# Fitting a nanobody to a CoA-binding protein

The surface this nanobody covers, on a CoA-binding protein from Spirochaetales, consists of two helical stretches and their neighboring loops. One stretch offers a tyrosine among charged side chains, while the other mixes hydrophobic side chains with small hydroxyl-bearing ones.

Target sequence: MTNPAERTVVVLGASDRTDRYSNRAVKELLAHGFKTIPVHPTVKTVYGLPVVPNLDSISPGVDTLTVYVSSQHASPMKESILKLKPKRVIFNPGAENEELEKALDREGIPWMHTCSLVLLSTGRF

Starting nanobody: EVQLVESGGGLVQAGESLRLSCAASGSISGAVLRGWYRQPPGKQREGVAAIAPGNLASYAESVKGRFAISKANAKNTVYLQMNSLRPEDTAVYYCKVLEEADFYWGQGTQVTVSS

Predicted structure:
């Protein structure tokens, strides 16, 4: 069992609206002890965490990038995502992105279509 | 306020199957997450299976390949098909639903698997 506190998770598209899946993802990641970096262009804080406006300032060592933004919004970030070099990428429902998936394949970065909340609830994250 | 009622538990022999149902007293069509948890005798409650919109499911390692979660939105019902049951699966099984900001739990149904 890997210590969650040593695993950094970036939440791309983290919302401060409590009715959004990405908001709950931040809450559940914190509850499970993960080091959590919410990313959103305009949100300032989520559950007391500072929200980072983009991926460019995030240091290497990211375990998981969990994506909650549509392909239209994520495709312009492709180079930043590749520079981040996450150990894996999770595309949550509605975030599927064939272009990015092909780029991740070329870089040898694993990815999956799933829901981070179901993984967290069953001990699979 | 939504009330969840589990059913389908009972006493079975190892290798047999059971299907658990969780009926909601109100609409759960907007539920963010639906899941099953269990509490084995003398142990803490643990997550067993969960399903999100788009039929995206996950399973605890101990039940993967044997259990299947499903939902019927029109019936406000969540199911757990439990195949190839083992004595280790003996537990009280709880339904859990995340609706908006709140989690709702059922009362539990006993599953006992004899060797």
């Amino acid at each position: 069992m890997t210590n969650p506190a040593e695993r950094t998770v970036v939440v791309l598209g983290a919302s401060d609206r409590t009715d959004r899946y990405s908001n709950r993802a931040v809450k559940e990641l914190l509850a499970h002890g993960f080091k959590t970096i919410p990313v959103h262009p305009t949100v300032k804080t989520v559950y007391g965490l500072p929200v980072v406006p983009n991926l460019d300032s995030i240091s290497p060592g990211v375990d998981t990038l969990t994506v909650y933004v549509s392909s239209q919004h994520a495709s312009p970030m492709k180079e930043s995502i590749l520079k981040l070099k996450p150990k894996r990428v999770i595309f949550n429902p509605g975030a599927e992105n064939e272009e990015l998936e092909k780029a991740l394949d070329r870089e040898g970065i694993p990815w999956m279509h799933t829901c981070s909340l179901v993984l967290l609830s069953t001990g699979r994250f | 306020e939504v009330q969840l009622v589990e059913s389908g538990g009972g006493l079975v022999q190892a290798g047999e199957s059971l299907r658990l149902s969780c009926a909601a007293s109100g609409s759960i069509s907007g539920a963010v997450l639906r899941g099953w948890y269990r509490q084995p005798p003398g142990k803490q409650r643990e997550g067993v299976a969960a399903i999100a919109p788009g039929n995206l499911a996950s399973y605890a390692e101990s039940v993967k390949g044997r259990f299947a979660i499903s939902k019927a939105n029109a019936k406000n019902t969540v199911y757990l098909q439990m195949n190839s049951l083992r004595p280790e699966d003996t537990a009280v099984y709880y339904c859990k639903v995340l609706e908006e900001a709140d989690f709702y739990w059922g009362q539990g149904t006993q599953v006992t698997v004899s060797s």

All structures and binding effects here are computed, so experiments might show otherwise. Residues are numbered sequentially along each chain, not by an antibody scheme. Each round makes substitutions in the current lead, the best binder so far.

## The loops facing the helices

Problem 1. Binder S58 in CDR2 touches target V118, L119 and T122, hydrogen-bonding to T122. Is S58A a help, a hindrance, or neither?

Solution. A predicted hindrance, so serine stays. Alanine touches the same residues but cannot make the hydrogen bond, which probably explains the loss.

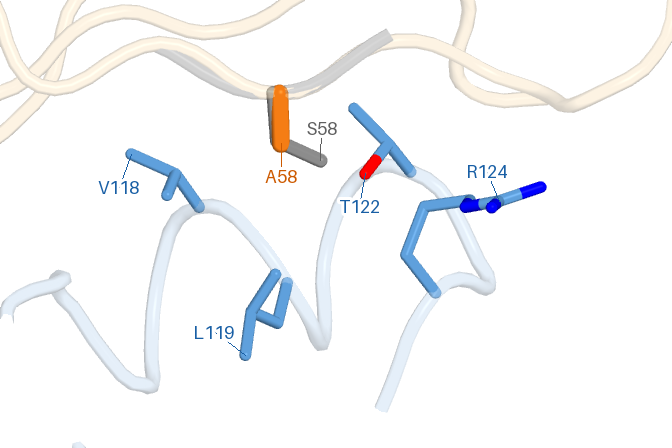
S58A near target V118, L119 and T122, with the old side chain gray, the new orange and the target blue. Here and below, any dashes link polar atoms that lie close in one sampled model; some don't hold up in repeat predictions, and the text doesn't count them.

Problem 2. Binder L98 in CDR3 rests against target R24. Does L98Y make a weaker or stronger partner?

Solution. Weaker, the model suggests, so leucine remains. Tyrosine also rests against R24, and the contacts leave the decline unexplained.

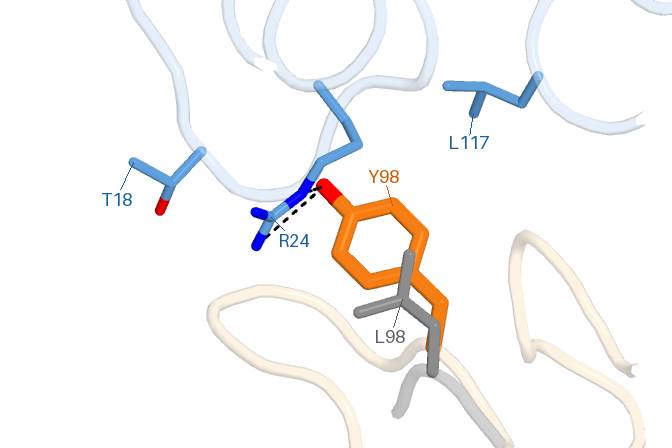
L98Y near target T18, R24 and L117.

Problem 3. Binder F103 in CDR3 only grazes target E28. Does the F103T variant bind more tightly or more loosely than the current lead?

Solution. More tightly, by prediction, and it becomes the lead. Threonine hydrogen-bonds to target R24, as does the backbone of binder E99, while binder Y37 gains a hydrogen bond to target S121. A small polar group seems to suit this charged patch better than a poorly engaged ring.

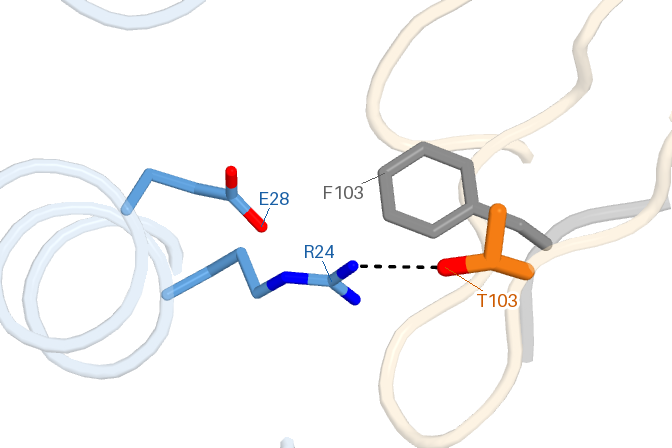
F103T near target R24 and E28.

## The CDR2 face

Problem 4. Binder P53 lies against target Y21. What is the verdict on P53M: help, hindrance, or neither?

Solution. Neither, really, in the model, so proline stays. Methionine also meets Y21, and its length finds no new partner.

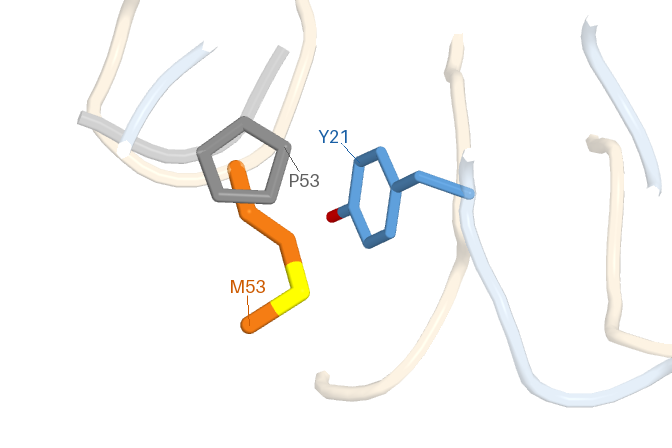
P53M beside target Y21.

Problem 5. Binder S58 hydrogen-bonds to target T122, beside V118 and L119. Is the S58F variant a weaker or stronger partner?

Solution. Far weaker, by prediction, and it is dropped. No reliable binding arrangement emerges, plausibly because the ring cannot fit so close to the helix.

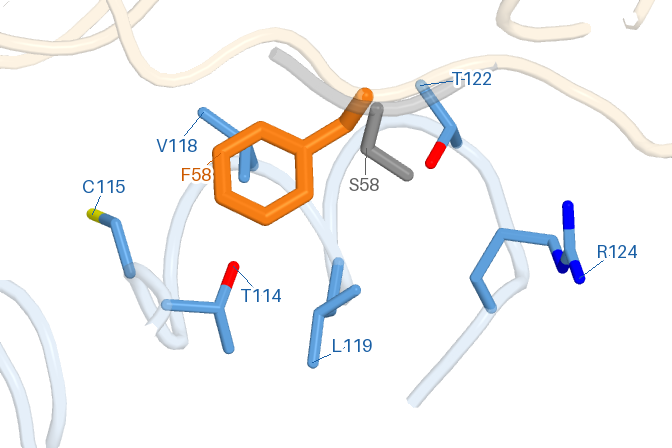
S58F laid onto the earlier design's pose, near target V118, L119 and T122.

Problem 6. S58L replaces the same serine, facing target V118, L119 and T122, with leucine. Is binding tighter or looser?

Solution. Predicted binding is much looser, so serine stays. The model cannot place this variant with confidence either. Leucine would ordinarily suit hydrophobic neighbors, which suggests that bulk is the trouble, compounded by losing the hydroxyl.

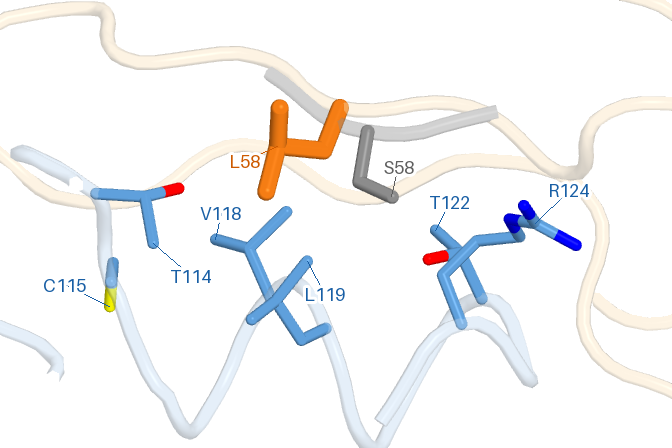
S58L near target V118, L119 and T122.

Problem 7. Binder L56 sits against target loop residues P93 and T114. Does L56I help, hinder, or do neither?

Solution. It helps predicted binding and is carried forward. Isoleucine touches the same residues. Branching nearer the backbone may improve the fit, though the contacts do not settle this.

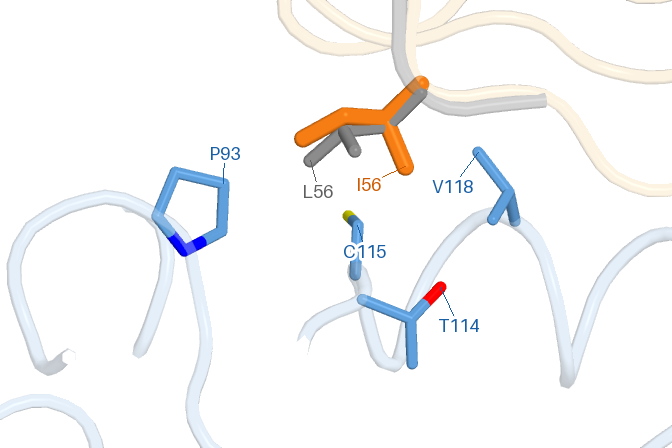
L56I near target P93, T114 and C115.

Problem 8. Binder A50 touches target V118, while binder S58 and T103 hydrogen-bond to target T122 and R24, respectively. Do A50L, S58E and T103Q together make a weaker or stronger partner?

Solution. Much weaker, the model suggests, and none is kept. There is no dependable structure to inspect. Crowding at binder positions 50 and 58, or a charge beside hydrophobic residues, could be responsible, but no single substitution can be blamed.

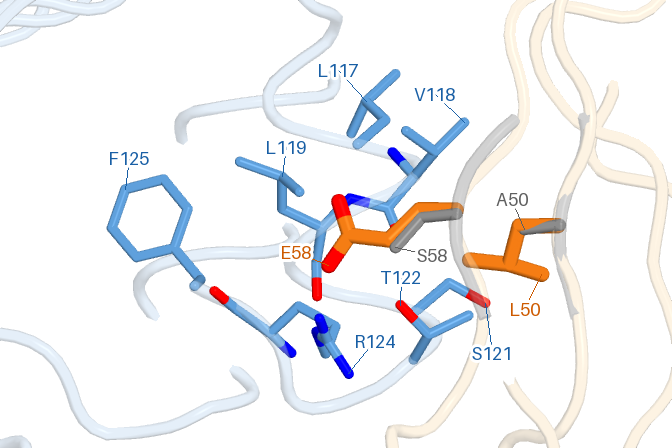
S58E and A50L laid onto the earlier design's pose, near target V118, S121 and T122.

Problem 9. A50P alone replaces the alanine touching target V118. Does this variant bind more tightly or more loosely?

Solution. Far more loosely, as computed, so alanine remains. No convincing complex forms in the model. Proline lacks a backbone NH and may distort the strand supporting CDR2.

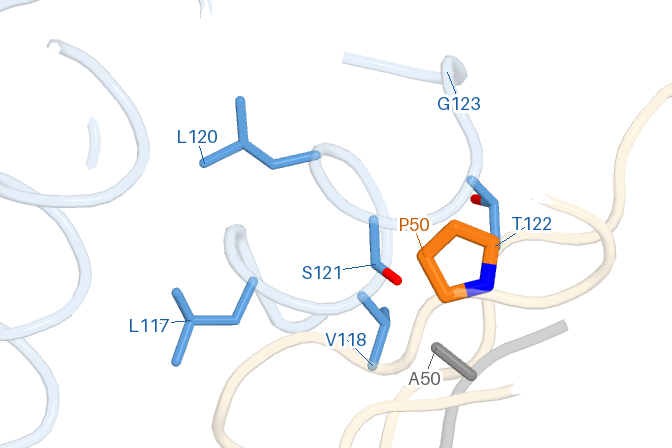
A50P laid onto the earlier design's pose, near target V118 and S121.

## CDR1 and the charged patch

Problem 10. Binder V32 contacts target Y21. Is V32F a help, a hindrance, or neither?

Solution. A predicted help, and it joins the lead. The ring spreads across target D19, R20, Y21 and R24, probably filling space that valine leaves empty. Binder E100 also gains packing and a hydrogen bond with target T18, and escapes a close approach to the like-charged target D19.

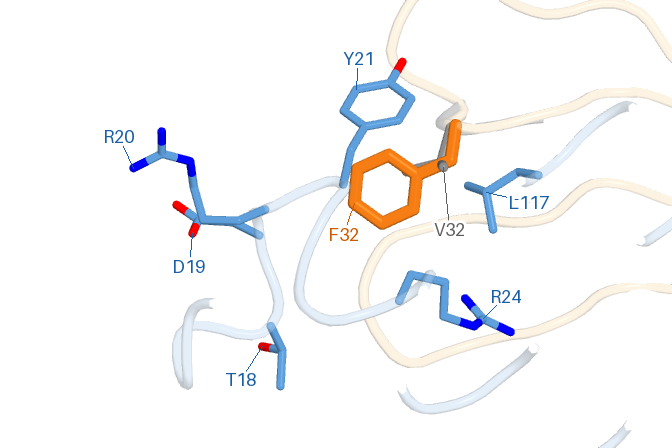
V32F near target D19, R20, Y21 and R24.

Problem 11. Binder F32 now covers target D19, R20, Y21 and R24. Does F32Y make a weaker or stronger partner?

Solution. Weaker, by prediction, so phenylalanine stays. Tyrosine still meets Y21 and R24 and hydrogen-bonds to the target backbone at T18, D19 and R20. However, binder E100 loses its bond to target T18 and again approaches D19. That shift, plus the cost of stripping water from the hydroxyl, may outweigh the new bonds.

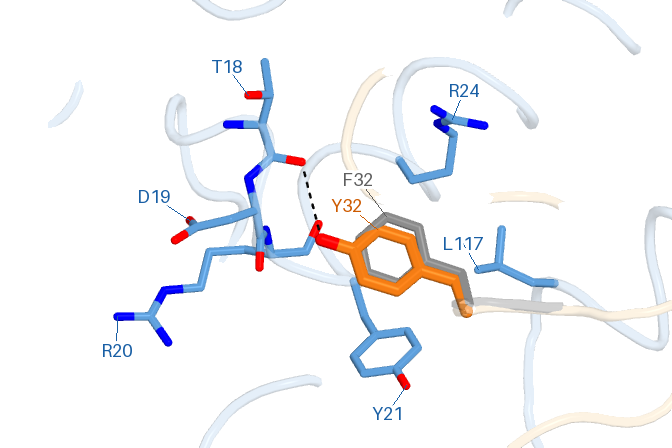
F32Y near target T18, D19, R20 and Y21.

## CDR2 and its neighboring loops

Problem 12. Binder Y59 hydrogen-bonds through its backbone to target R124. Is binding tighter or looser with Y59P?

Solution. Looser in the model, so tyrosine remains. The backbone bond survives, but binder L33 loses contact with target S121, and binder S58 with target V118 and L119. Proline's rigid ring probably shifts how this face meets the helix.

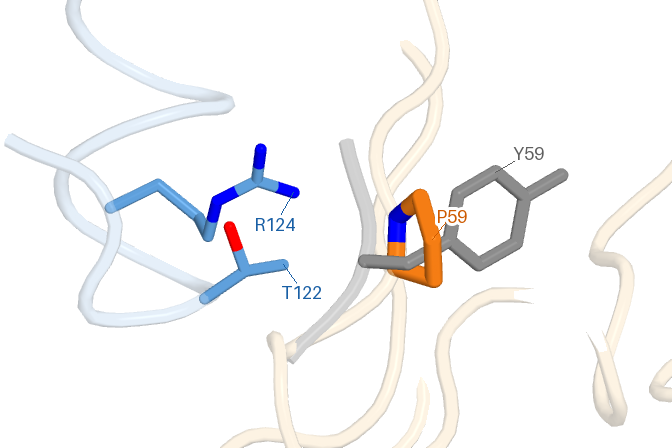
Y59P near target T122 and R124.

Problem 13. Binder P53 touches target Y21, binder S58 meets target V118, L119 and T122, and the backbone of binder E99 hydrogen-bonds to target R24. Together, are P53Y, S58A and E99K a help, a hindrance, or neither?

Solution. A predicted help, and all three are carried forward. Y53 spans target Y21, P93 and C115, while A58 retains only target V118 and K99 merely brushes target R24. Binder I56 trades target P93 for C115. Binder A101 replaces E100 against target T18 and gains a backbone hydrogen bond to target K27. The tyrosine's reach is a tempting explanation, especially as S58A alone fares worse on the starting design, but these effects cannot be separated.

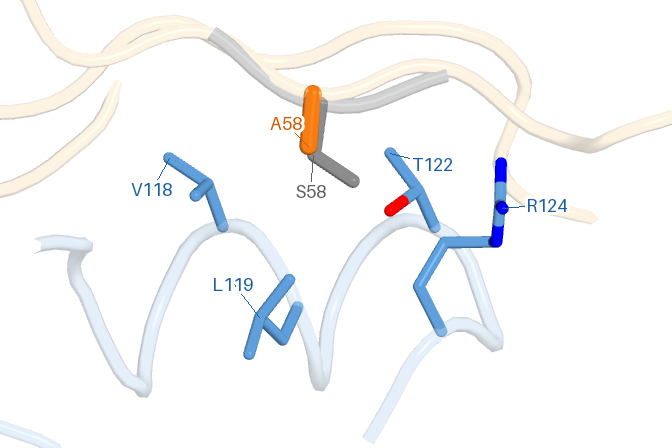
S58A near target V118, L119 and T122.

Problem 14. Binder A52 nestles against target C115. Is the A52L variant a weaker or stronger partner?

Solution. Far weaker, by prediction, so alanine stays. The model finds no trustworthy placement, suggesting that there is room for little more than a methyl group.

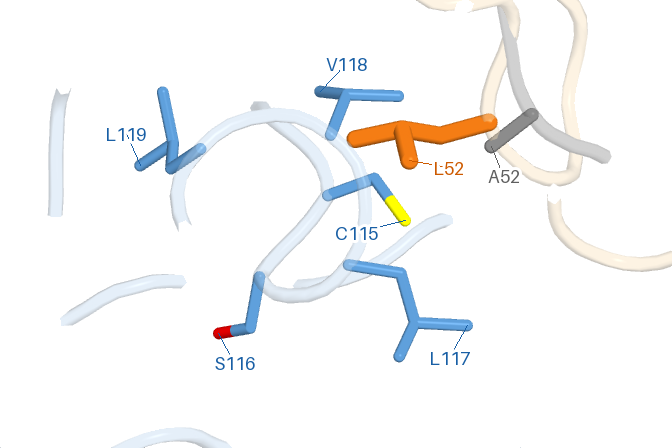
A52L laid onto the earlier design's pose, near target C115 and V118.

Problem 15. A50S adds a hydroxyl to the side chain touching target V118. Is binding tighter or looser?

Solution. Neither: predicted binding is about the same, and alanine remains. Serine keeps the V118 contact and hydrogen-bonds to target S121, but binder Y37 loses its own bond to S121. The exchange appears to cancel out.

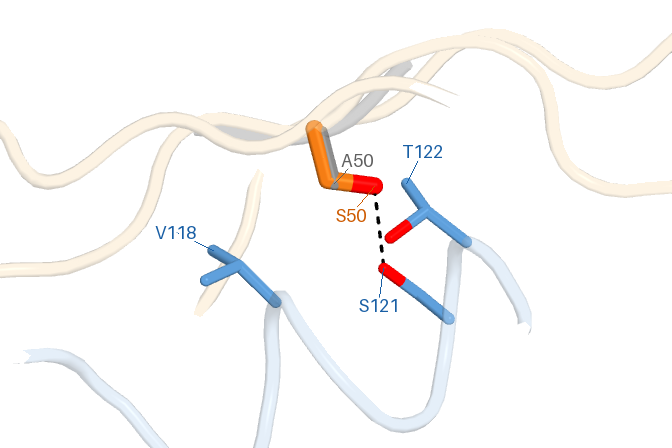
A50S near target V118, S121 and T122.

Problem 16. Binder L33 touches target L117, V118 and S121. Binder E100 touches target D19, and both its backbone and binder T103 hydrogen-bond to target R24. Do L33Q, E100A and T103S together help, hinder, or do neither?

Solution. Neither, as modelled, so the lead is unchanged. Q33 still touches target L117 and V118, and hydrogen-bonds to S121 and the V118 backbone. A100 and S103 preserve the bonds to R24, but the D19 contact disappears, as does that between binder L98 and target E28. Individual gains and losses may be masking one another.

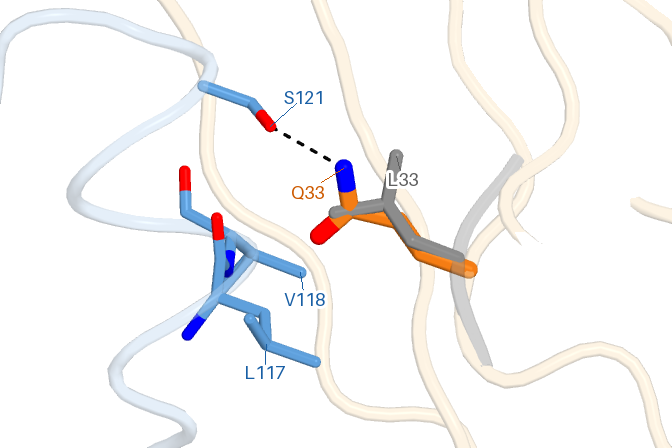
L33Q near target L117, V118 and S121.

Problem 17. Binder G54 scarcely reaches target P93. Does G54Y make a weaker or stronger partner?

Solution. Apparently neither, by prediction, so glycine stays. Tyrosine lies against P93, and binder I56 regains contact there too. Why the added packing brings no benefit is unclear.

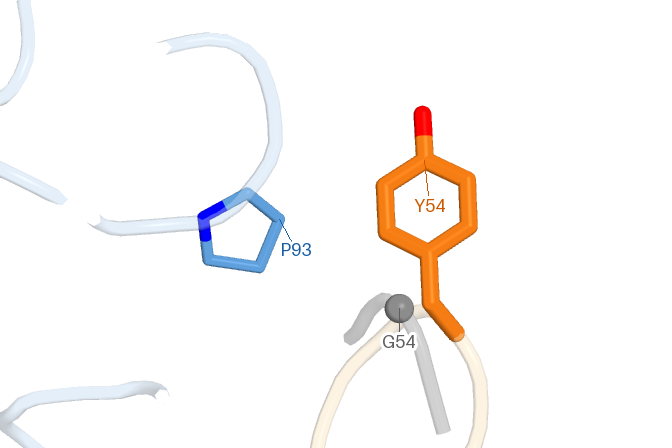
G54Y beside target P93.

## The whole interface

The best design comes from round 13 and carries V32F, P53Y, L56I, S58A, E99K and F103T. It is predicted to bind far better than the starting nanobody, with a confidently modelled interface.

Final nanobody: EVQLVESGGGLVQAGESLRLSCAASGSISGAFLRGWYRQPPGKQREGVAAIAYGNIAAYAESVKGRFAISKANAKNTVYLQMNSLRPEDTAVYYCKVLKEADTYWGQGTQVTVSS

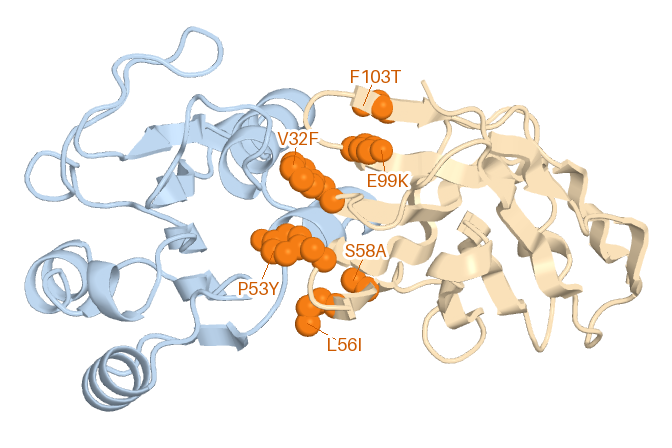
The final complex, with the target pale blue, the binder pale orange and side chains that differ from the start as orange spheres.

Around target Y21 and R24, the predictions favor phenylalanine over valine or tyrosine at binder position 32, leucine over tyrosine at 98, and a small hydroxyl-bearing residue at 103, which joins the CDR3 backbone in hydrogen-bonding to R24. Against the loops holding target P93, T114 and C115, they favor isoleucine at binder position 56 and accommodate tyrosine at 53, though that tyrosine is tested only in combination.

Along the helix bearing target V118, the predictions favor a close fit, with small side chains at binder positions 50, 52 and 58. Binder L33 supplies hydrophobic packing, binder Y37 hydrogen-bonds to target S121, and binder Y59 and E61 hold target R124 through a backbone hydrogen bond and a salt bridge, respectively. Above all, the predictions argue against bulk at binder positions 52 and 58, and against proline at 50 or 59.